# Refining a nanobody against a Lactococcus DUF3892 protein

The surface this nanobody covers on its target, a DUF3892 domain-containing protein from Lactococcus, spans one side of a helix, a short stretch of strand and several loops, including the N-terminus. It mixes aromatic and aliphatic side chains with acidic ones.

Target sequence: MANYQITHIRVSDNNATSTEKITHVKILANDPAYTVNDIIGLIQQGHQFFYTTTPYQTTKSFIEVATSSLGNKYIRTKANYTTRDNLLSLPRF

Starting nanobody: QVQLQESGGGLVQAGGSLRLSCAASGQTSSIFRMGWFRQAPGKEREFVALILWDIGSAYYADSVQGRFTISRDNAETTVYLQMNSLKPEDTAVYYCAADVGIRGRPGEFNYYWGQGTQVTVSS

Predicted starting complex, target first:
Amino acid sequence: MANYQITHIRVSDNNATSTEKITHVKILANDPAYTVNDIIGLIQQGHQFFYTTTPYQTTKSFIEVATSSLGNKYIRTKANYTTRDNLLSLPRF
Amino acid sequence: QVQLQESGGGLVQAGGSLRLSCAASGQTSSIFRMGWFRQAPGKEREFVALILWDIGSAYYADSVQGRFTISRDNAETTVYLQMNSLKPEDTAVYYCAADVGIRGRPGEFNYYWGQGTQVTVSS
Repeated sequence: MANYQITHIRVSDNNATSTEKITHVKILANDPAYTVNDIIGLIQQGHQFFYTTTPYQTTKSFIEVATSSLGNKYIRTKANYTTRDNLLSLPRF
Repeated sequence: QVQLQESGGGLVQAGGSLRLSCAASGQTSSIFRMGWFRQAPGKEREFVALILWDIGSAYYADSVQGRFTISRDNAETTVYLQMNSLKPEDTAVYYCAADVGIRGRPGEFNYYWGQGTQVTVSS
């Protein structure tokens, strides 16, 4: 299984403070907007997804599937006791 | 290491239909996605449709949404593009493309293109 970089996110609410609001992502600049449910499906098939943020372009933050209190699946940064979840800081589209 | 062969192009009247095929051969075990791009004379190559290989989800350019359908045959490593309600502006060379993941090299792909098949829609 290969590792794929998420480069951009789309959120359902421009003021989103939770990764539960992410609806779409891009992997390559000229890609269509992939739905978060398809990304979840790929993760569940054993694919790995990550992102980087400035200035840590060589440092990868990996993505996991999580379940909200309402039972809805979403993506978030894998639990990390030493760093902040920066997924929401990715460029929007 | 991957070869793509398109077929099914041709001349059709506006409102007609065509079905394109693209068979992949070689080292196809790590296909991330396959799909179709097109290029009309004097224009840049543009995205038409793609399928995410492992889960089968399909994505379309706005200009073809509702008229074109991409599908796959996993056993034959083949994608199809069913093109309905064709318009003269669909006239182009249609290229099959595959993005194949590189094991252990995150975010990197080998990109493969077919030689293209001509679709001409007369008015």

All structures and binding effects here are computed predictions, not measurements. Numbering is sequential along each chain and follows no antibody scheme. Mutations are always in the binder, and the residues they touch belong to the target. Each candidate is built from and compared with the reference, the best design so far.

## Candidate 1

Problem: In CDR2, Asp54 hydrogen-bonds to target His47, and Ile55 rests against helix residues Asp38 and Leu42. Quick check on Asp54 to Ser with Ile55 to Leu: predicted gain, loss, or wash?

Solution: Gain, and this becomes the reference. Ser54 hydrogen-bonds to target Gln45, Leu55 keeps both helix contacts, and binder Tyr111 gains a bond to target Asp31. Removing a negative charge near an acidic surface may help, though neither mutation is tested alone.

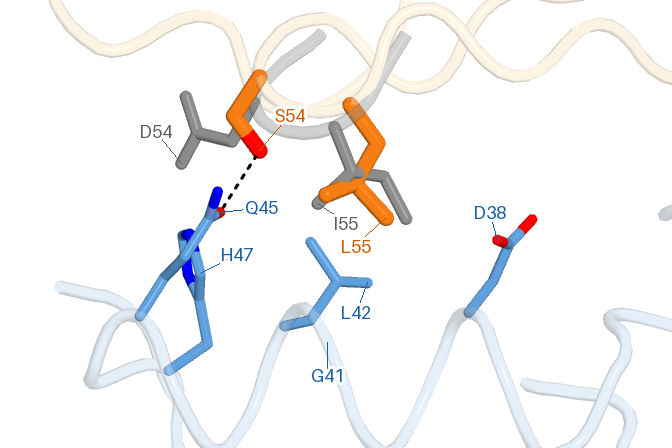
Ile55 to Leu and Asp54 to Ser, with old side chains gray, new ones orange, and target residues including Asp38, Leu42, Gln45 and His47 blue. Only one of the repeated predictions is pictured each time, with dashes for its possible hydrogen bonds; the discussion ignores those that don't recur across predictions.

## Candidate 2

Problem: Arg33 in CDR1 forms a salt bridge with target Asp31 and a hydrogen bond with Tyr34, while Ser54 bonds to Gln45. Categorise Arg33 to Ile with Ser54 to Ile: predicted to enhance affinity, reduce it, or leave it alone?

Solution: Reduce it, so the reference stands. Ile33 only grazes target Tyr34, and Ile54 leans on Gln45. Hydrocarbon side chains cannot replace the lost polar bonds, which probably explains the decline.

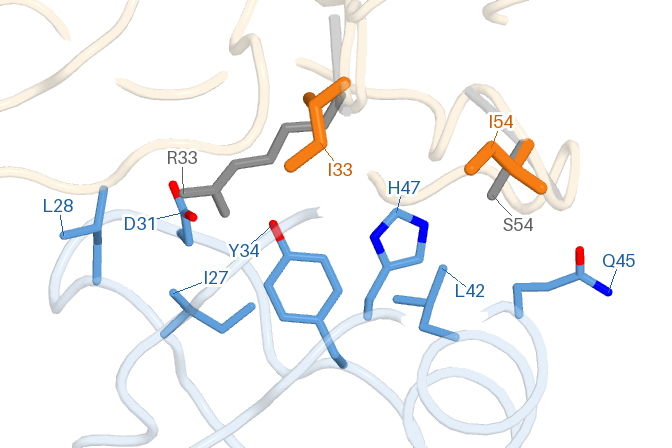
Arg33 to Ile and Ser54 to Ile, with target Asp31, Tyr34 and Gln45.

## Candidate 3

Problem: Leu55 lies against target Asp38 and Leu42, while Arg105 in CDR3 has no lasting partner. Up, down, or flat: predicted binding after Leu55 to Arg and Arg105 to Ser?

Solution: Far down, with no reliable placement of the binder. A long, charged side chain may be a poor neighbour for target Leu42, but there are no contacts to confirm this.

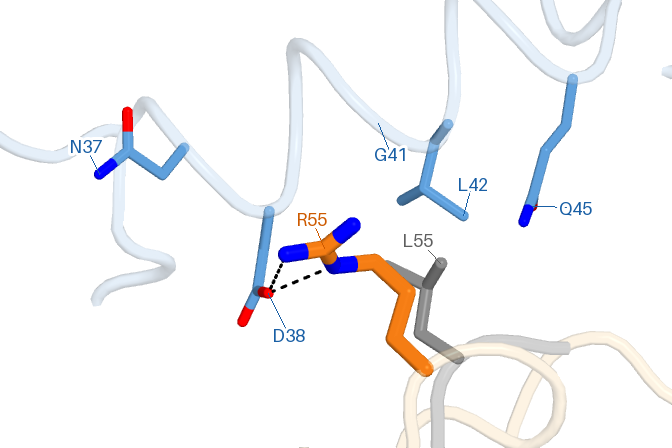
Leu55 to Arg, with target Asp38, Gly41 and Leu42.

## Candidate 4

Problem: Leu55 still covers target Asp38 and Leu42, and Asp99 in CDR3 touches nothing consistently. Quick check on Leu55 to Ile with Asp99 to Leu: predicted gain, loss, or wash?

Solution: Gain, and both mutations carry forward. The restored Ile55 adds target Gly41 to its contacts, and Leu99 meets Leu28. Binder Ser54 now bonds to His47 and Arg103 reaches Met1, although binder Arg33 and Tyr111 lose hydrogen bonds. Better nonpolar packing at either mutated site could be responsible.

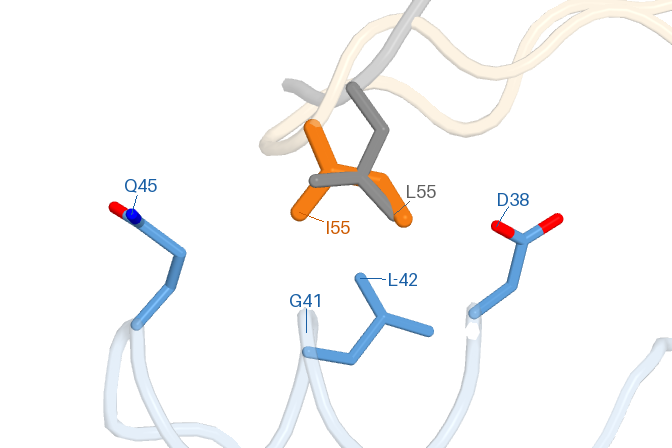
Leu55 to Ile beside target Asp38, Gly41 and Leu42.

## Candidate 5

Problem: Tyr59 in CDR2 nestles against target Pro32, Tyr34 and Asp38, hydrogen-bonding to Asp38 and the Thr35 backbone. Gly107 in CDR3 bonds backbone to backbone with target Asn3. Categorise the prediction for Tyr59 to Gly with Gly107 to Ile: affinity-enhancing, affinity-reducing, or affinity-neutral?

Solution: Strongly affinity-reducing. Ile107 touches target Phe50 in place of the Asn3 bond, and Gly59 has no stable contact. The likely cost is giving up anchors in both loops at once.

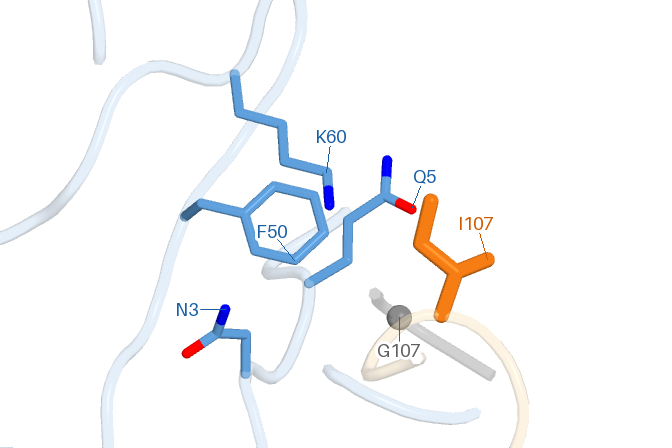
Gly107 to Ile, with target Asn3, Phe50 and Lys60.

## Candidate 6

Problem: Arg33 pairs with the charge of target Asp31, and Leu52 in CDR2 sits against Tyr34 and Asp38. Up, down, or flat: modelled binding after Arg33 to Tyr and Leu52 to Phe?

Solution: Up, giving a new reference. Tyr33 both hydrogen-bonds to and lies against target Asp31, while Phe52 spans Tyr34 and Leu42. Binder Leu50 and Leu99 lose some packing. The rings together may fill the interface better, and the salt bridge appears dispensable.

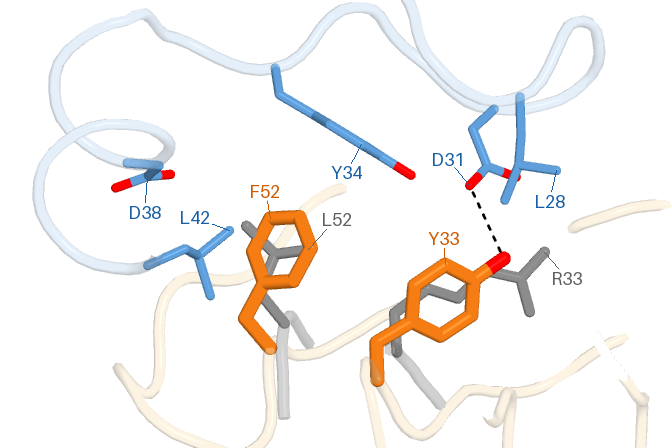
Leu52 to Phe and Arg33 to Tyr, with target Asp31, Tyr34 and Leu42.

## Candidate 7

Problem: Tyr33 bonds to target Asp31, and Gly101 in CDR3 brushes Ala2 and Tyr4. Quick check on Tyr33 to Phe with Gly101 to Phe: predicted gain, loss, or wash?

Solution: A large loss, and the modelled complex is too uncertain to read. Removing the hydroxyl that serves target Asp31 could hurt, as could crowding the target's N-terminus with a ring.

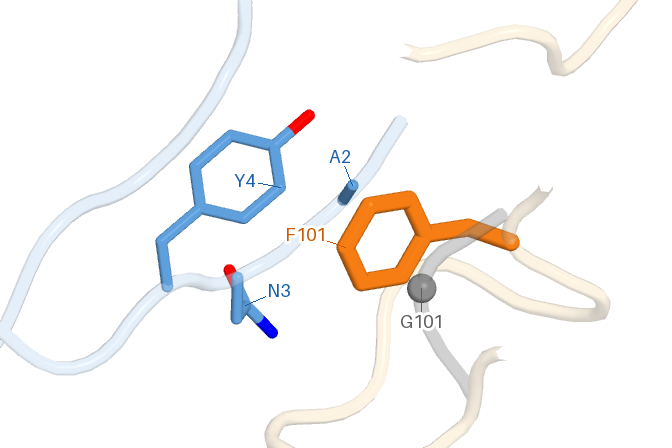
Gly101 to Phe near target Ala2, Asn3 and Tyr4.

## Candidate 8

Problem: Ser54 touches target Gln45 and bonds to His47, while Gly107 holds the Asn3 backbone. Categorise Ser54 to Asn with Gly107 to Ile: is predicted affinity enhanced, reduced, or unchanged?

Solution: Greatly reduced, with no dependable binding arrangement. Ile107 also features in candidate 5, which casts suspicion on it without clearing Asn54.

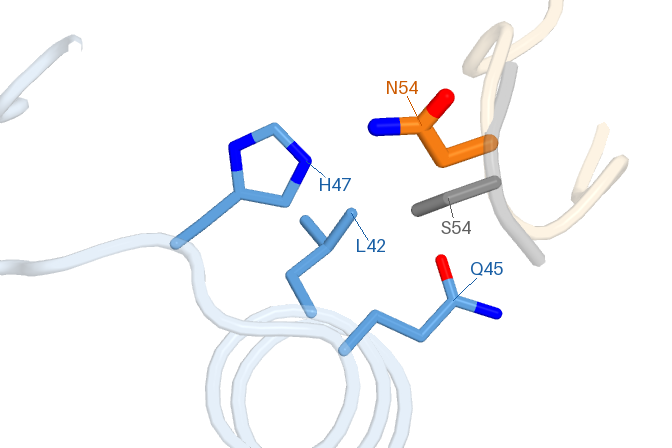
Ser54 to Asn, with target Leu42, Gln45 and His47.

## Candidate 9

Problem: Leu50 in CDR2 rests on target Asp31, and Gly101 skims Ala2 and Tyr4. Up, down, or flat: expected binding after Leu50 to Ile and Gly101 to Ser?

Solution: Sharply down. Ile50 shifts to target Pro32 and Tyr34, and Ser101 makes no persistent contact. These modest changes do not explain so large a drop.

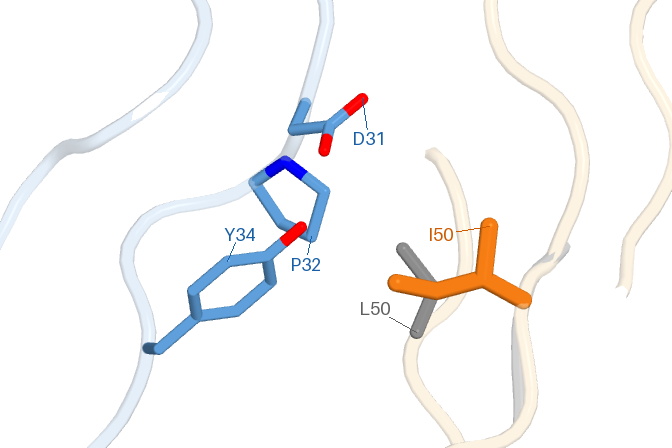
Leu50 to Ile beside target Asp31, Pro32 and Tyr34.

## Candidate 10

Problem: Tyr59 links target Pro32, Tyr34 and Thr35 with Asp38 on the helix, while Gly101 hardly reaches Ala2 and Tyr4. Quick check on Tyr59 to Gln with Gly101 to Tyr: computed gain, loss, or wash?

Solution: A heavy loss. Gln59 keeps only the hydrogen bond to target Asp38. Tyr101 settles against Ala2, Tyr4 and His47, but this apparently cannot make up for the missing ring at 59, and may itself distort CDR3.

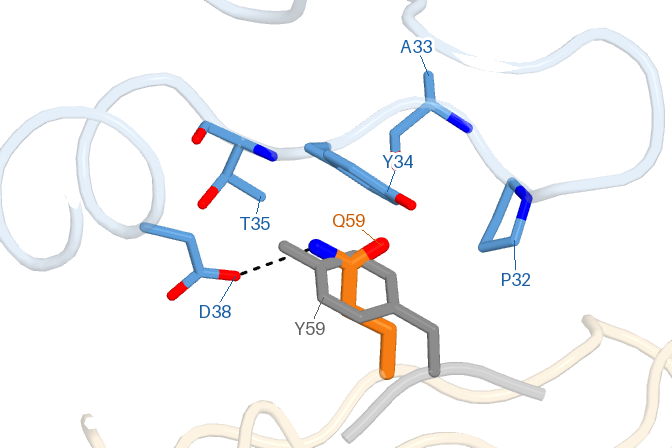
Tyr59 to Gln, with target Pro32, Tyr34, Thr35 and Asp38.

## Candidate 11

Problem: Ser57 in CDR2 hydrogen-bonds to target Asp38, and Gly107 to the Asn3 backbone. Categorise the prediction for Ser57 to Thr with Gly107 to Val: affinity-enhancing, affinity-reducing, or affinity-neutral?

Solution: Strongly affinity-reducing, and the binder's position becomes uncertain. Threonine retains a hydroxyl, so the likelier culprit is valine, whose branched side chain may keep the backbones apart.

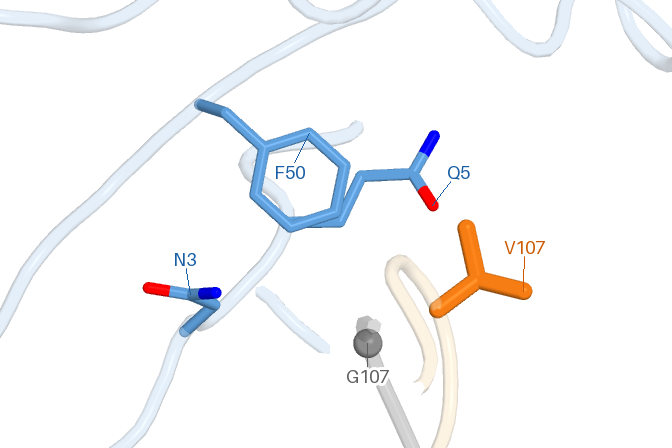
Gly107 to Val near target Asn3, Gln5 and Phe50.

## Candidate 12

Problem: Ser54 engages target Gln45 and His47, and Gly101 lightly touches Ala2 and Tyr4. Up, down, or flat: predicted binding after Ser54 to His and Gly101 to Thr?

Solution: Far down. His54 bonds to target Gln45 through its own backbone, the His47 bond disappears, and Thr101 presses on Ala2 and Tyr4. The lost bond or the loss of glycine's flexibility may outweigh the added packing.

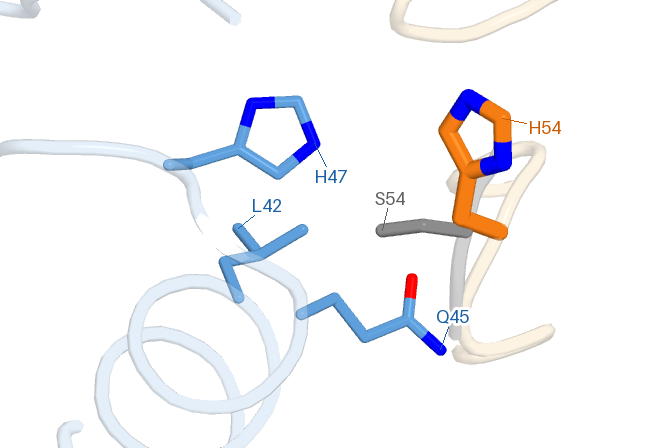
Ser54 to His, with target Leu42, Gln45 and His47.

## Candidate 13

Problem: Ser57 bonds to target Asp38, and Ile102 in CDR3 grazes Ala2. Quick check on Ser57 to Asn with Ile102 to Met: predicted gain, loss, or wash?

Solution: A large loss. Asn57 keeps the bond to target Asp38 and adds packing there, while Met102 still only brushes Ala2. The contacts offer no clear explanation.

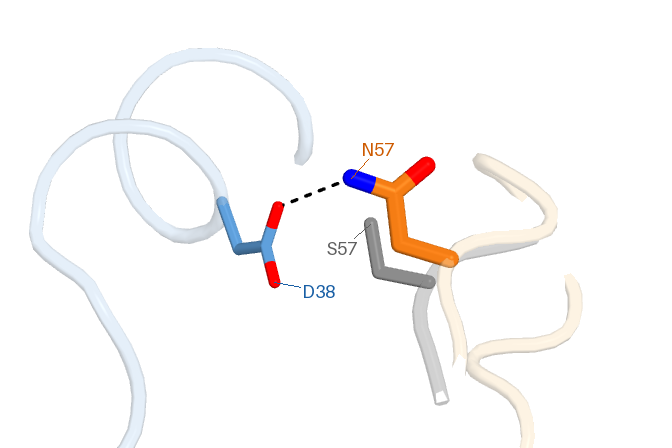
Ser57 to Asn beside target Asp38.

## Candidate 14

Problem: Gly107 pairs with the backbone of target Asn3, and Tyr111 in CDR3 just reaches Leu28. Categorise Gly107 to Thr with Tyr111 to Phe: is expected affinity enhanced, reduced, or unchanged?

Solution: Greatly reduced, with no trustworthy model of the complex. Like isoleucine and valine, threonine branches close to the backbone. The pattern suggests that position 107 cannot accommodate that shape, although each example includes a second mutation.

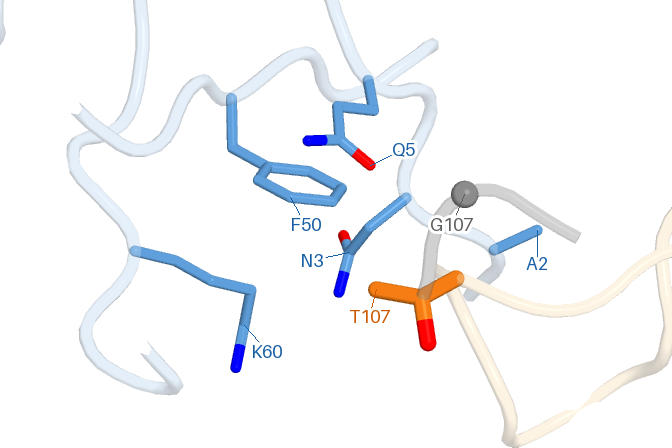
Gly107 to Thr, laid onto the earlier design's pose, with target Asn3, Phe50 and Lys60.

## Candidate 15

Problem: In CDR3, Leu99 now only skims target Leu28, and Arg103 lies against Met1. Up, down, or flat: modelled binding after Leu99 to Ser and Arg103 to Thr?

Solution: Steeply down. Ser99 and Thr103 keep much the same contacts as their predecessors, so the interface does not reveal the cause. An altered CDR3 shape is one possibility.

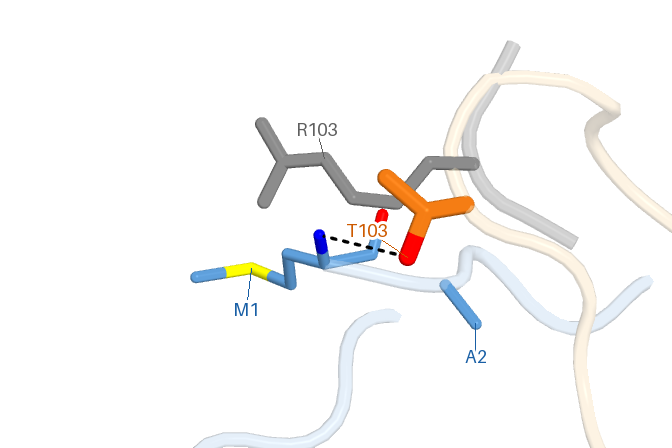
Arg103 to Thr near target Met1 and Ala2.

## Candidate 16

Problem: Ile31 in CDR1 brushes target His47, and Leu50 sits on target Asp31. Quick check on Ile31 to Thr with Leu50 to Tyr: computed gain, loss, or wash?

Solution: A severe loss, and the binder cannot be placed with confidence. Tyrosine may be too bulky beside the target's Asp31 loop, though the share due to Thr31 is unknown.

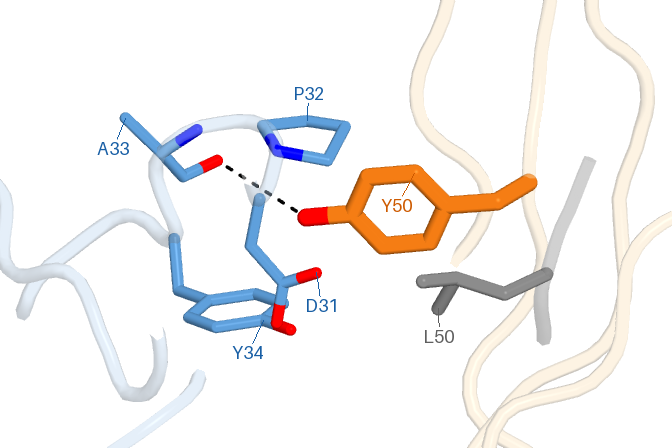
Leu50 to Tyr, with target Asp31, Pro32 and Tyr34.

## Candidate 17

Problem: Phe32 in CDR1 nestles among target Tyr4, Leu42 and Phe49, while Phe52 covers Tyr34 and Leu42. Categorise the prediction for Phe32 to Tyr with Phe52 to Leu: affinity-enhancing, affinity-reducing, or affinity-neutral?

Solution: Strongly affinity-reducing. Tyr32 retains only target Tyr4, and Leu52 returns to Tyr34 and Asp38, so neither covers Leu42. An added hydroxyl and a smaller side chain probably fit this hydrophobic patch less well.

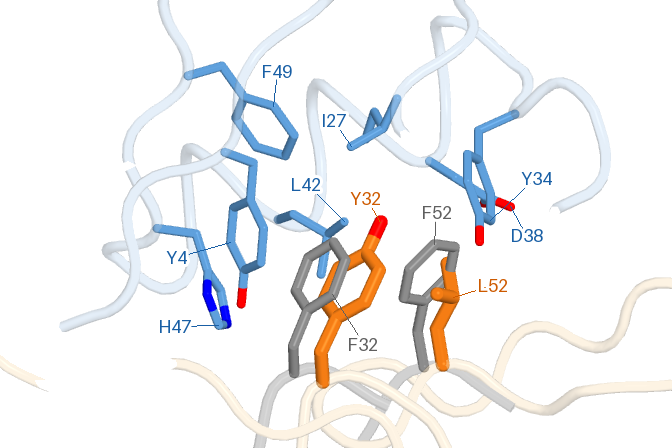
Phe32 to Tyr and Phe52 to Leu, with target Tyr4, Tyr34, Leu42 and Phe49.

## Candidate 18

Problem: Ile31 grazes target His47, while Tyr59 lies on Pro32 and Tyr34 and bonds to Thr35 and Asp38. Up, down, or flat: predicted binding after Ile31 to Tyr and Tyr59 to His?

Solution: Far down, leaving the binding geometry unresolved. Histidine is probably too short to reproduce the bonds of tyrosine's hydroxyl, and extra bulk at binder position 31 may contribute.

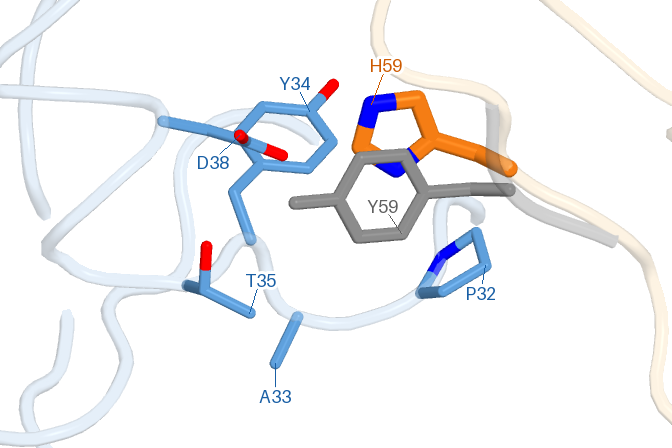
Tyr59 to His, laid onto the earlier design's pose, with target Pro32, Tyr34, Thr35 and Asp38.

## Candidate 19

Problem: Phe32 contacts target Tyr4, Leu42 and Phe49, and Ile55 fits against Asp38, Gly41 and Leu42. Quick check on Phe32 to Val with Ile55 to Trp: predicted gain, loss, or wash?

Solution: A large loss, with no convincing docked arrangement. Valine may leave the hydrophobic patch underfilled, while tryptophan may crowd the helix.

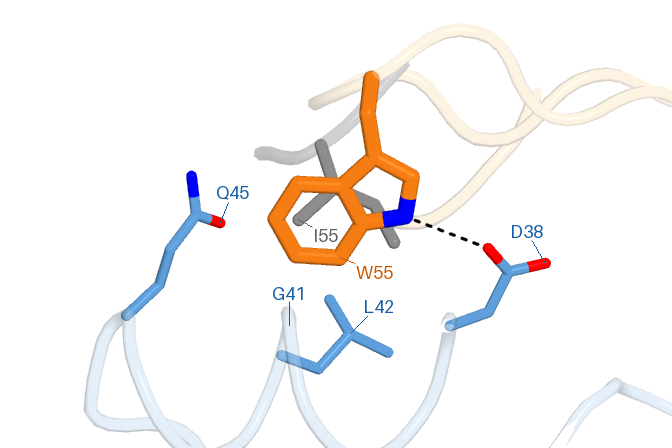
Ile55 to Trp beside target Asp38, Gly41 and Leu42.

## The resulting design

Candidate 6 is the best overall and is predicted to bind far better than the start. It carries Arg33 to Tyr, Leu52 to Phe, Asp54 to Ser and Asp99 to Leu, with position 55 back at isoleucine, and its interface is modelled with confidence.

Final sequence: QVQLQESGGGLVQAGGSLRLSCAASGQTSSIFYMGWFRQAPGKEREFVALIFWSIGSAYYADSVQGRFTISRDNAETTVYLQMNSLKPEDTAVYYCAALVGIRGRPGEFNYYWGQGTQVTVSS

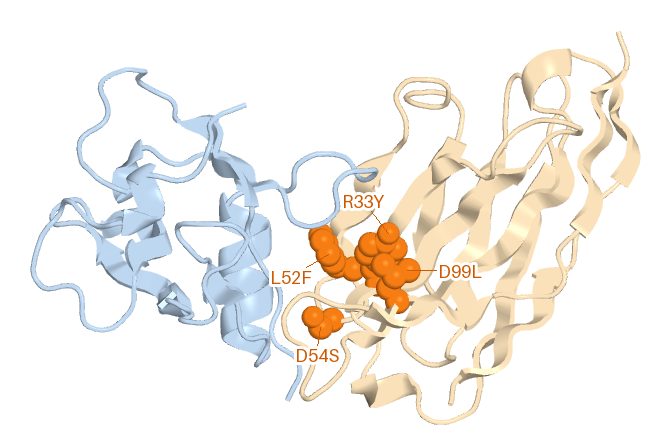
The whole final complex, with the target pale blue, the binder pale orange and side chains that differ from the start as orange spheres.

## What does this target want from a binder?

The predictions favor aromatic rings over the target's hydrophobic patch: binder Phe32 against Tyr4, Leu42 and Phe49, and binder Phe52 against Tyr34 and Leu42. A medium aliphatic residue at 55 suits the helix. Around them, binder Phe47 covers Pro32, Phe109 covers Tyr4 and Leu28, and Pro106 meets Phe50 and Lys60, though these positions go untested.

For the target's polar groups, the predictions favor hydroxyls on the binder: Tyr33 for Asp31, Ser54 for His47, Ser57 for Asp38, and Tyr59 for both Asp38 and the Thr35 backbone. Beside the target's N-terminus they favor glycine at 101 and at 107, where the backbone bonds to Asn3.

Because the mutations come in pairs, each preference is an inference. Together they argue against replacing those glycines or Tyr59, removing hydrogen bonding at 33, enlarging the serines at 54 and 57, putting bulky residues at 50 or 55, or making both 99 and 103 small and polar. Extra contacts alone are a poor guide, since several candidates add packing and are still predicted to bind far worse.